User: What is the target, and where does the binder sit?

Reply: The target is a Holliday junction resolvase, an enzyme that cuts four-way DNA junctions. The modelled site spans its last strand and acidic tail, plus a nearby helix and loop. Every structure and binding effect here is a computed estimate that only experiments could confirm.

User: Here is the target: MANWRKRCKRLIKNQYNGPKLAGPFRVDVTFYLKAPQKVSKKPTERSKSDRVAEYKAFKNERLYVPKKPDLDNLEKSLYDSVSDAGNIWEDDNAVVEHTTRKFYSENPRIKIRIEEISDDS

And the starting nanobody, numbered sequentially like the target: QVQLQESGGGLVQPGGSLRLSCSASGSISSFGVMGWYRQALGKQRELVANIYNSGSTNYIDSVKGRFTISRDNAKNMVYLQMNSLKPEDTAVYFCNARERTIDIDNGGDSYWGQGTQVTVSS

Structure prediction before any mutation:
């Protein structure tokens, strides 16, 4: 995952202009992954209703990826990339809550939301 | 879009006091965190103090008991009262407004002022 890690680091460095933070953090991540042809192929008039529903979920970016790459490996690589960029946090040990998911998409990308947790909420 | 403007910096002797002001061009009550940061020559920008919408504050150890951050949401102002100033406090001081949530695909929601110089020297 070296190329993935380098691309993520560059994205984070370019997108975040705020201060370096100490945490603790709540992190929400969505991985949008390229779909295989069996998923991305348009259904026909003869297609079963399950297939049509699956395709609709795919087009709405809500069809889960129940295959490799493993979600925990993707997430670890992402957290390492944030740490390598160094502009948000020093170390991912400050992450105390996280939610991660992966969907098929025609537009592969990563959405990252990092919330600084405070005792004043 | 919010624009931040710092004022109140200057030259002061050790042991002296300064009050920094940060004026915002828009509502600061919509941000979760306002803060003061400083950057000494040749060093990275570092936190000085944060103030949250609740009124809770956070300070780095080297300024605790000497510096006080406060805010006036009605006037869109944030202040840093600096007492018992030391040469080590010499830096450019920056005001920051941000959300507590960073959204990477939206380019981060943080605003910086231009900075105000504080020089503590005998």
């Amino acid at each position: 995952m070296a190329n993935w890690r380098k691309r993520c680091k560059r994205l984070i460095k370019n997108q975040y202009n705020g201060p370096k933070l100490a945490g603790p953090f709540r992190v929400d991540v969505t991985f949008y992954l390229k779909a295989p042809q069996k998923v991305s192929k348009k259904p026909t008039e003869r297609s079963k209703s399950d297939r049509v529903a699956e395709y609709k979920a795919f087009k709405n970016e809500r069809l889960y990826v129940p295959k490799k790459p493993d979600l925990d490996n993707l997430e670890k690589s992402l957290y390492d990339s944030v740490s390598d960029a160094g502009n948000i946090w020093e170390d991912d040990n400050a992450v105390v809550e996280h939610t991660t998911r992966k969907f098929y998409s025609e537009n592969p990308r990563i959405k990252i939301r990092i919330e600084e947790i405070s005792d004043d909420s | 879009q919010v624009q931040l403007q710092e004022s109140g910096g200057g030259l002061v002797q050790p042991g002296g006091s300064l009050r920094l002001s940060c004026s915002a061009s828009g509502s600061i009550s919509s941000f979760g965190v306002m803060g003061w940061y400083r950057q000494a020559l040749g060093k990275q920008r570092e936190l000085v103090a944060n103030i949250y919408n609740s009124g809770s504050t956070n300070y780095i150890d080297s300024v605790k008991g000497r510096f006080t951050i406060s805010r006036d949401n009605a006037k869109n102002m944030v202040y840093l009262q600096m007492n018992s100033l030391k040469p080590e406090d010499t830096a450019v001081y920056f005001c920051n407004a941000r959300e507590r949530t960073i959204d990477i695909d939206n380019g981060g929601d943080s605003y910086w002022g231009q900075g105000t110089q504080v020089t503590v020297s005998s």

How does it engage?

Reply: Its CDR3 pairs backbone to backbone with the target strand at Ile112, Ile114 and Glu116. CDR2 meets the tail, while framework Tyr37 and Trp112 rest against target Pro19.

User: What happens if the binder's CDR3 takes Arg100 to Thr, Ile102 to Glu and Gly107 to Thr?

Reply: That brings a large predicted loss. Originally Arg100 forms a salt bridge with target Asp120, Ile102 lies against target Tyr16, and Gly107's backbone bonds to target Gln15. The variant has no reliable pose, though putting a charge in a hydrophobic spot is a plausible cost.

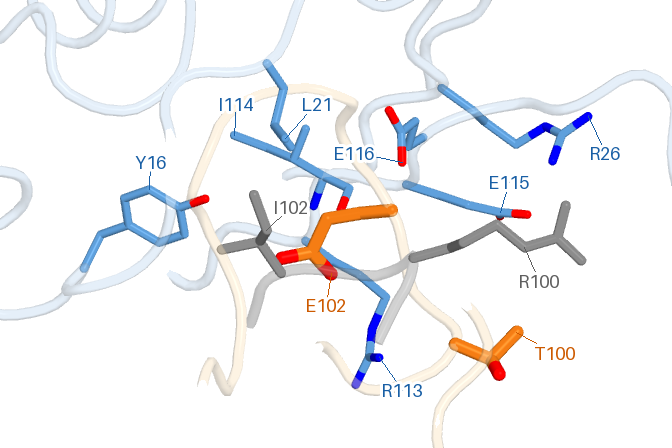
Arg100 to Thr and Ile102 to Glu, overlaid on the earlier pose near target Tyr16, Ile114 and Glu116, with old side chains gray, new ones orange and target residues blue. Only one of the repeated predictions is pictured each time, with dashes for its possible hydrogen bonds; the description keeps to bonds found in a majority of the models.

User: And Arg100 to Lys, Ile104 to Leu and Ser110 to Gly?

Reply: Predicted affinity is far lower. In the starting design, Ile104 nestles against target Leu11 and Ile112, and Ser110 skims the target loop at Asn17. The variant cannot be placed confidently, so contacts offer no explanation.

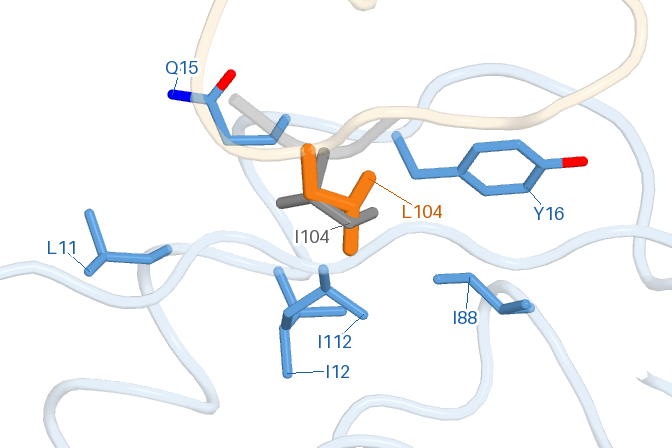
Ile104 to Leu beside target Leu11, Ile12 and Ile112.

User: What about Asp105 to Trp with Gly108 to Asp?

Reply: Predicted affinity is about the same, so the starting design remains the incumbent, the best so far. Trp105 gives up Asp105's contact with target Lys111 and only grazes the neighboring residues. Asp108 finds no lasting partner, so neither larger side chain seems to add much.

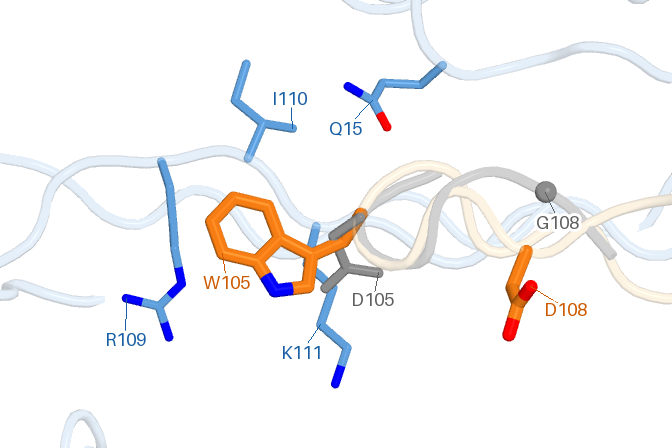
Asp105 to Trp and Gly108 to Asp near target Gln15, Arg109 and Lys111.

User: How about Asn58 to Arg in CDR2, with Ile104 to Leu and Ser110 to Ala?

Reply: This is a predicted gain, and all three carry forward. Leu104 keeps the backbone pairing with target Ile112 and trades target Leu11 for Ile12 and Ile88, perhaps fitting that hydrophobic pocket better. Ala110 settles against target Asn17, while Arg58 just reaches target Gly23. No mutation can claim sole credit.

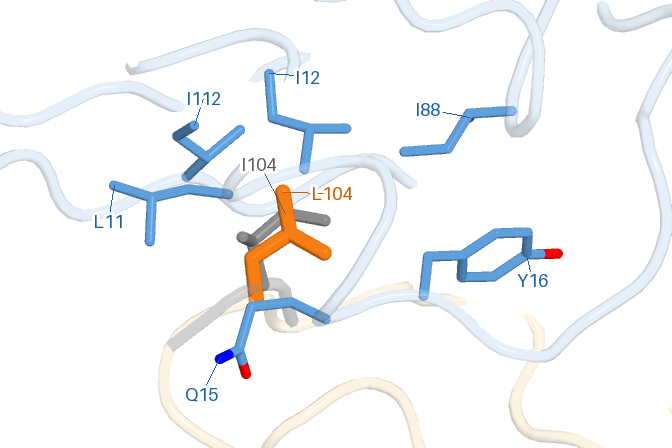
Ile104 to Leu among target Leu11, Ile12, Ile88 and Ile112.

User: What of Thr101 to Lys, Asp103 to Gly and Leu104 to Val?

Reply: The calculation disfavors this design. Lys101 and Gly103 keep their predecessors' contacts, and Val104 even adds target Ile114, although binder Arg98 leaves target Leu21. The contacts give no clear cause, but glycine may loosen the paired strand.

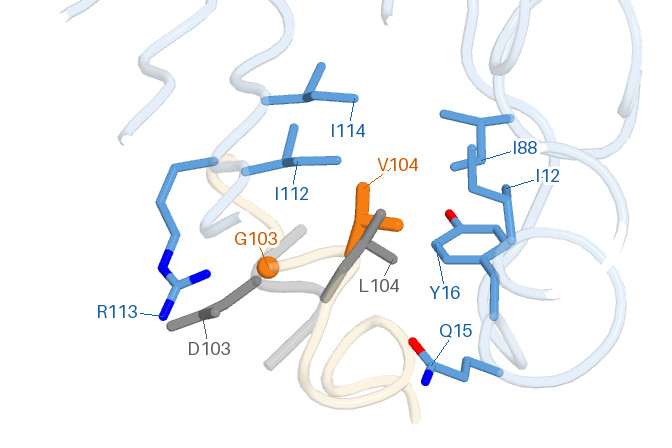
Leu104 to Val and Asp103 to Gly near target Ile88, Ile112 and Arg113.

User: And Asn53 to Ser in CDR2, with Arg100 to Lys?

Reply: Predicted binding is essentially unchanged, and the incumbent stays. Position 53 has no stable contact either way. Lys100 preserves the backbone pairing with target Glu116 and the bond to Ser118, exchanging arginine's other Glu116 contacts for a salt bridge with target Asp120.

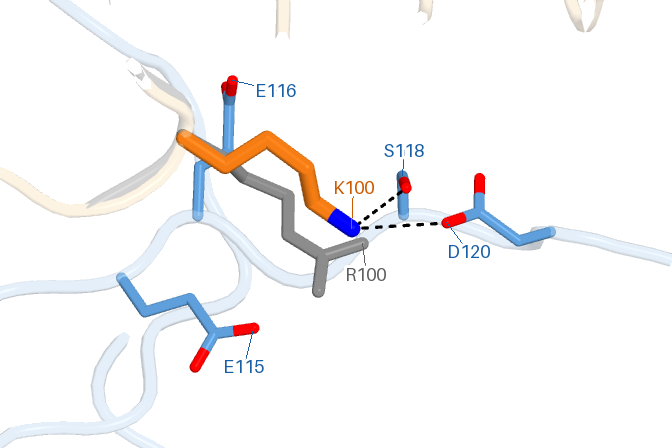
Arg100 to Lys beside target Glu116, Ser118 and Asp120.

User: Suppose Arg100 to Lys comes with Asp109 to Asn?

Reply: The pair is predicted to boost binding and joins the incumbent. Lys100 again holds target Glu116 and Ser118. Asp109 has no steady partner, whereas neutral Asn109 brushes target Gln15, Tyr16 and Asn17. Since the previous lysine design is level, Asn109 may be what helps, though it is not tested alone.

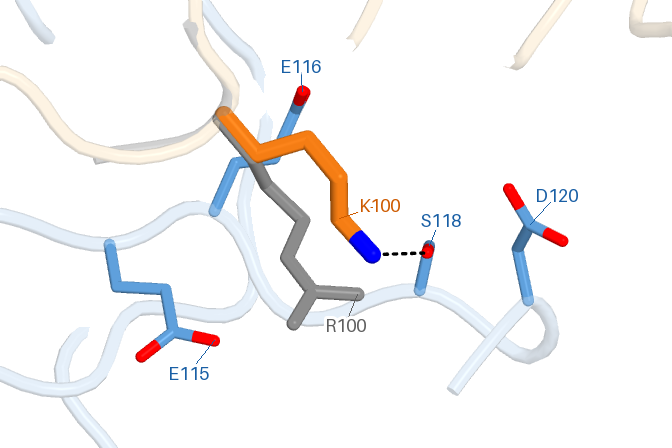
Arg100 to Lys near target Glu115, Glu116 and Ser118.

User: How does Tyr52 to Asn in CDR2 fare with Leu104 to Met and Asn106 to Val?

Reply: It is strongly disfavored by the calculation. In the incumbent, Tyr52 leans on target Asp120, Leu104 occupies the pocket, and Asn106 grazes target Gln15. Without a dependable pose for the variant, the cause is unclear.

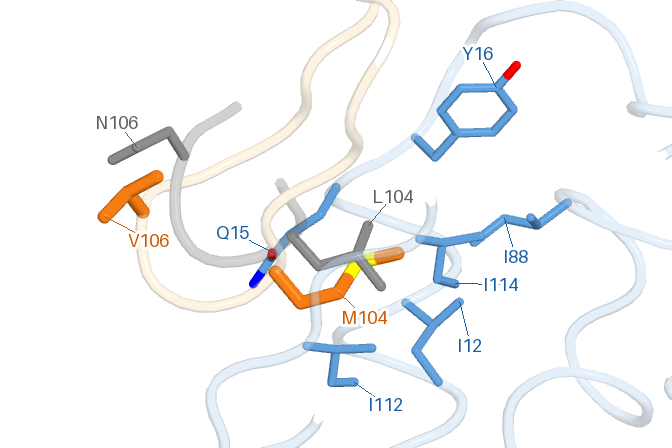
Leu104 to Met and Asn106 to Val near target Ile12, Gln15 and Ile88.

User: What about Tyr52 to Thr, Asp105 to Tyr and Asn109 to Asp?

Reply: The predicted loss is large. Thr52 adds a hydrogen bond to target Asp120, and Tyr105 contacts target Arg109 as well as Lys111. However, Asp109 drifts from target Tyr16, and binder Lys100 loses its backbone pairing with target Glu116. That fraying may outweigh the additions.

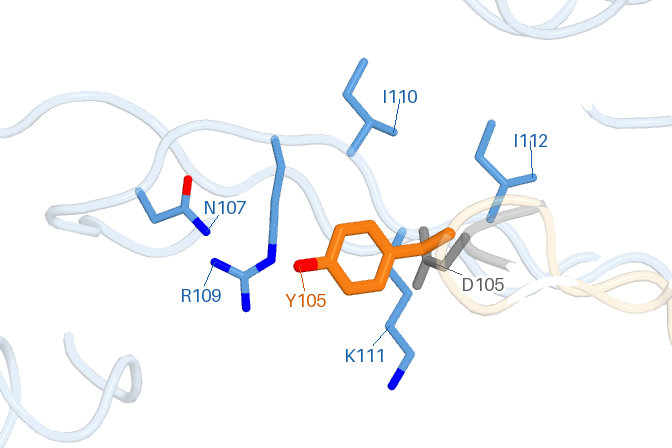
Asp105 to Tyr beside target Arg109 and Lys111.

User: And Arg98 to Met, Gly107 to Asn and Ala110 to Asn, all in CDR3?

Reply: These are predicted to diminish binding sharply. The incumbent's Arg98 lies across target Pro19 and Leu21 and forms a salt bridge with Glu116, which methionine cannot make. Gly107 skims target Gln15, and Ala110 sits snugly on target Asn17. The new pose is too uncertain to assign blame.

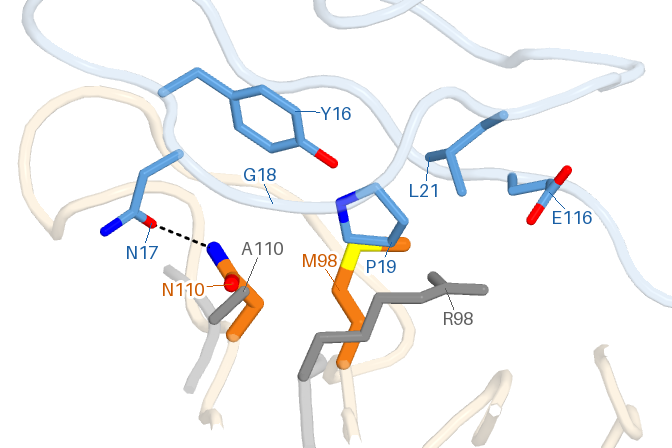
Arg98 to Met and Ala110 to Asn near target Asn17, Pro19 and Glu116.

User: What do Arg98 to Val and Ile102 to Val do?

Reply: Predicted affinity is lower. Val102 retains isoleucine's contacts with target Tyr16 and Ile114. Val98 still touches target Pro19 and Leu21 but loses the Glu116 salt bridge, a likely cost. Binder Lys100 and Ala110 also release target Ser118 and Asn17, respectively.

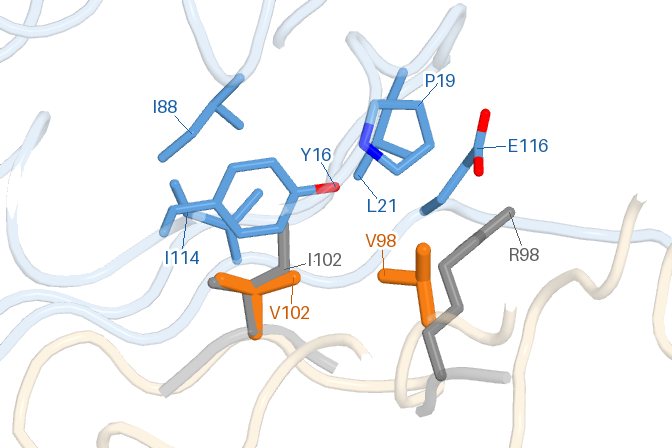
Ile102 to Val and Arg98 to Val near target Tyr16, Leu21 and Glu116.

User: How about Tyr52 to Leu, Ile102 to Tyr and Gly108 to Ala?

Reply: The calculation strongly disfavors them. Leu52 has only a glancing hold on the tail, and Ala108 loses glycine's faint contact with target Asn17. Tyr102 extends to target Ile88 while binder Leu104 leaves target Ile12, suggesting that the ring crowds the pocket.

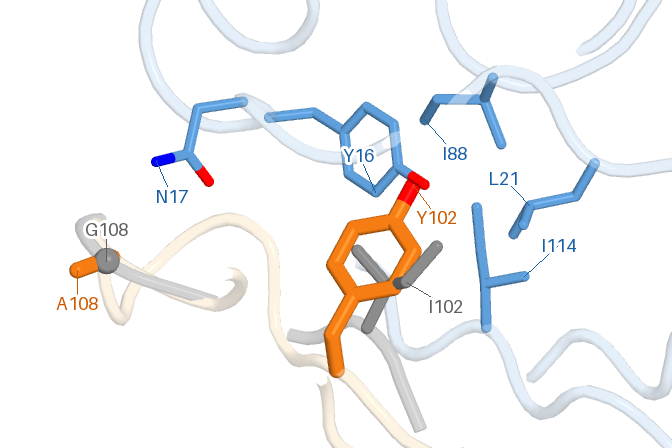
Ile102 to Tyr and Gly108 to Ala near target Tyr16, Asn17 and Ile88.

User: And Arg58 to Asn, Asp103 to Ala and Asp105 to Ser?

Reply: Predicted affinity falls steeply. Asn58 loses a light contact with the tail, while Ala103 and Ser105 keep much the same neighbors. Contacts explain little, but each mutation removes a charge opposite to a nearby target residue: Asp119, Arg113 and Lys111, respectively.

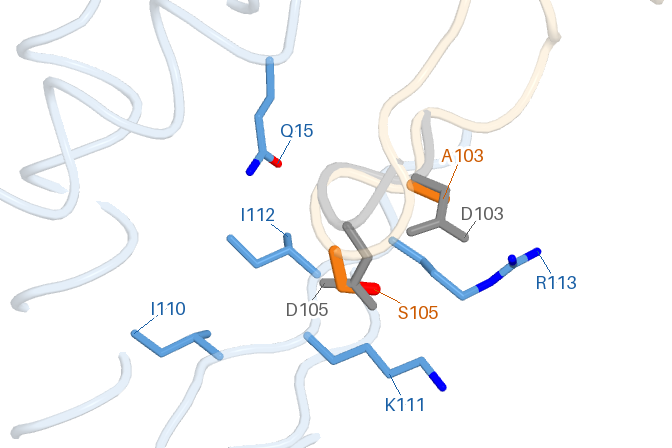
Asp105 to Ser and Asp103 to Ala beside target Lys111 and Arg113.

User: What about Glu99 to Asn, Gly107 to Asn and Gly108 to Glu?

Reply: This design is favored by the calculation and becomes the incumbent. Position 99 stays clear of the target, and 107 and 108 still touch it only lightly. Binder Leu104, however, gains packing and a backbone hydrogen bond with target Gln15. Replacing the flexible glycines may steady the loop.

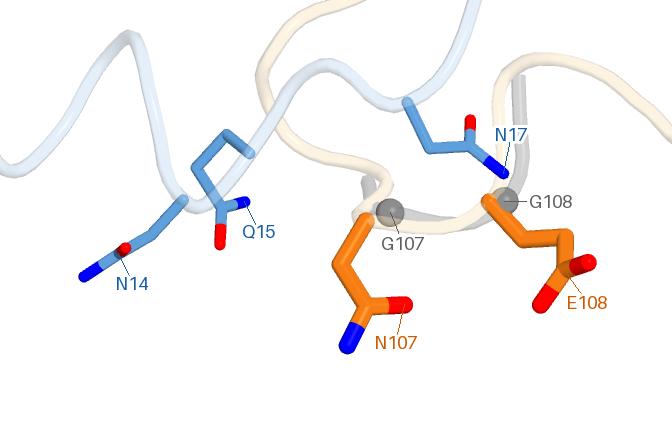
Gly107 to Asn and Gly108 to Glu near target Gln15 and Asn17.

User: And Thr101 to Asn, Asp103 to Gln and Ala110 to Ser?

Reply: They give a predicted loss. Asn101 adds contact with target Glu115, and Ser110 keeps the backbone bond to target Asn17. But neutral Gln103 forfeits the salt bridge with target Arg113, and binder Leu104 loses its bond to target Gln15, either of which could matter.

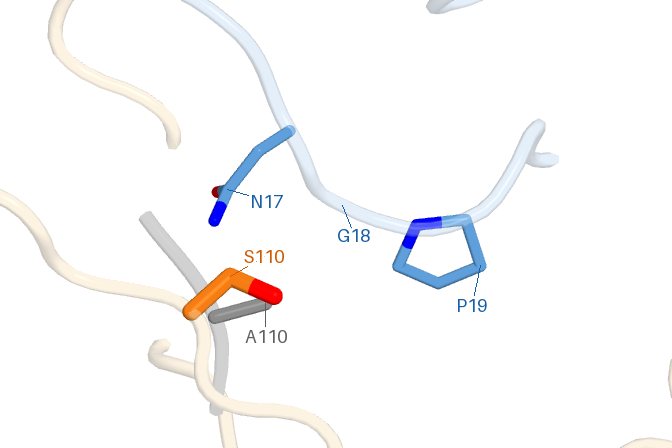
Ala110 to Ser beside target Asn17, Gly18 and Pro19.

User: What happens with Arg58 to Asn, Arg98 to Met and Asp105 to Ser?

Reply: They are predicted to diminish binding greatly. Their respective salt bridges with target Asp119, Glu116 and Lys111 all disappear, and binder Lys100 lets go of target Glu116 and Ser118. Met98 still contacts target Pro19, but hydrophobic packing apparently cannot compensate.

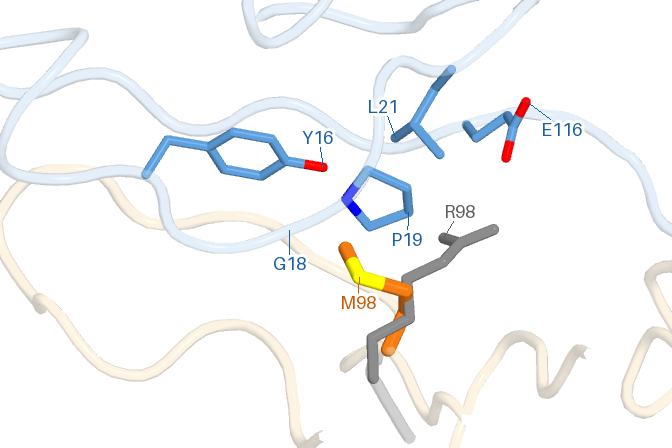
Arg98 to Met near target Tyr16, Pro19 and Glu116.

User: Which design is best overall?

Reply: The incumbent, with Arg58, Asn99, Lys100, Leu104, Asn107, Glu108, Asn109 and Ala110: QVQLQESGGGLVQPGGSLRLSCSASGSISSFGVMGWYRQALGKQRELVANIYNSGSTRYIDSVKGRFTISRDNAKNMVYLQMNSLKPEDTAVYFCNARNKTIDLDNNENAYWGQGTQVTVSS

Its predicted affinity is far higher than the starting design's, and its modelled interface is moderately confident.

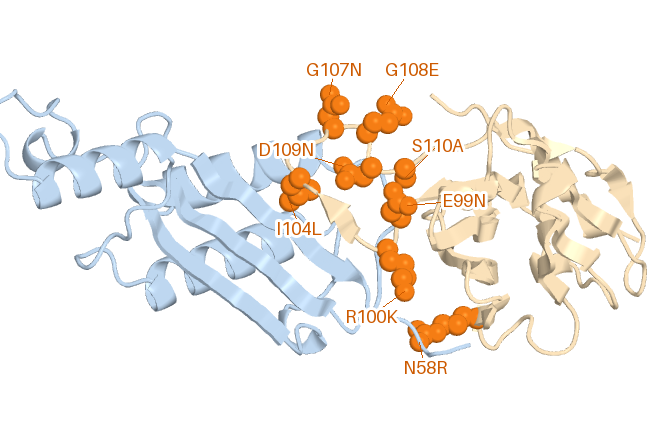
The whole final complex, with the target pale blue, the binder pale orange and side chains that differ from the start as orange spheres.

User: So what does this target want from a binder?

Reply: The predictions favor a CDR3 whose backbone at 100, 102 and 104 pairs with the target's last strand. Medium-sized hydrophobic side chains, Ile102 and Leu104, suit the patch formed by target Ile12, Tyr16, Ile88, Ile112 and Ile114. Complementary charges surround it: binder Arg98 meets Glu116, Arg58 meets Asp119, Asp103 meets Arg113, and Asp105 meets Lys111. Position 100 accepts lysine or arginine. Neutral Asn109, small Ala110 and framework Tyr37 and Trp112 line the target's Gln15 to Pro19 stretch, while Tyr52 rests on its tail.

The calculations argue against removing Arg98 or Tyr52, placing a charge or ring at 102, or stripping away several paired charges. Because the mutations come in groups, these preferences for individual positions remain inferences.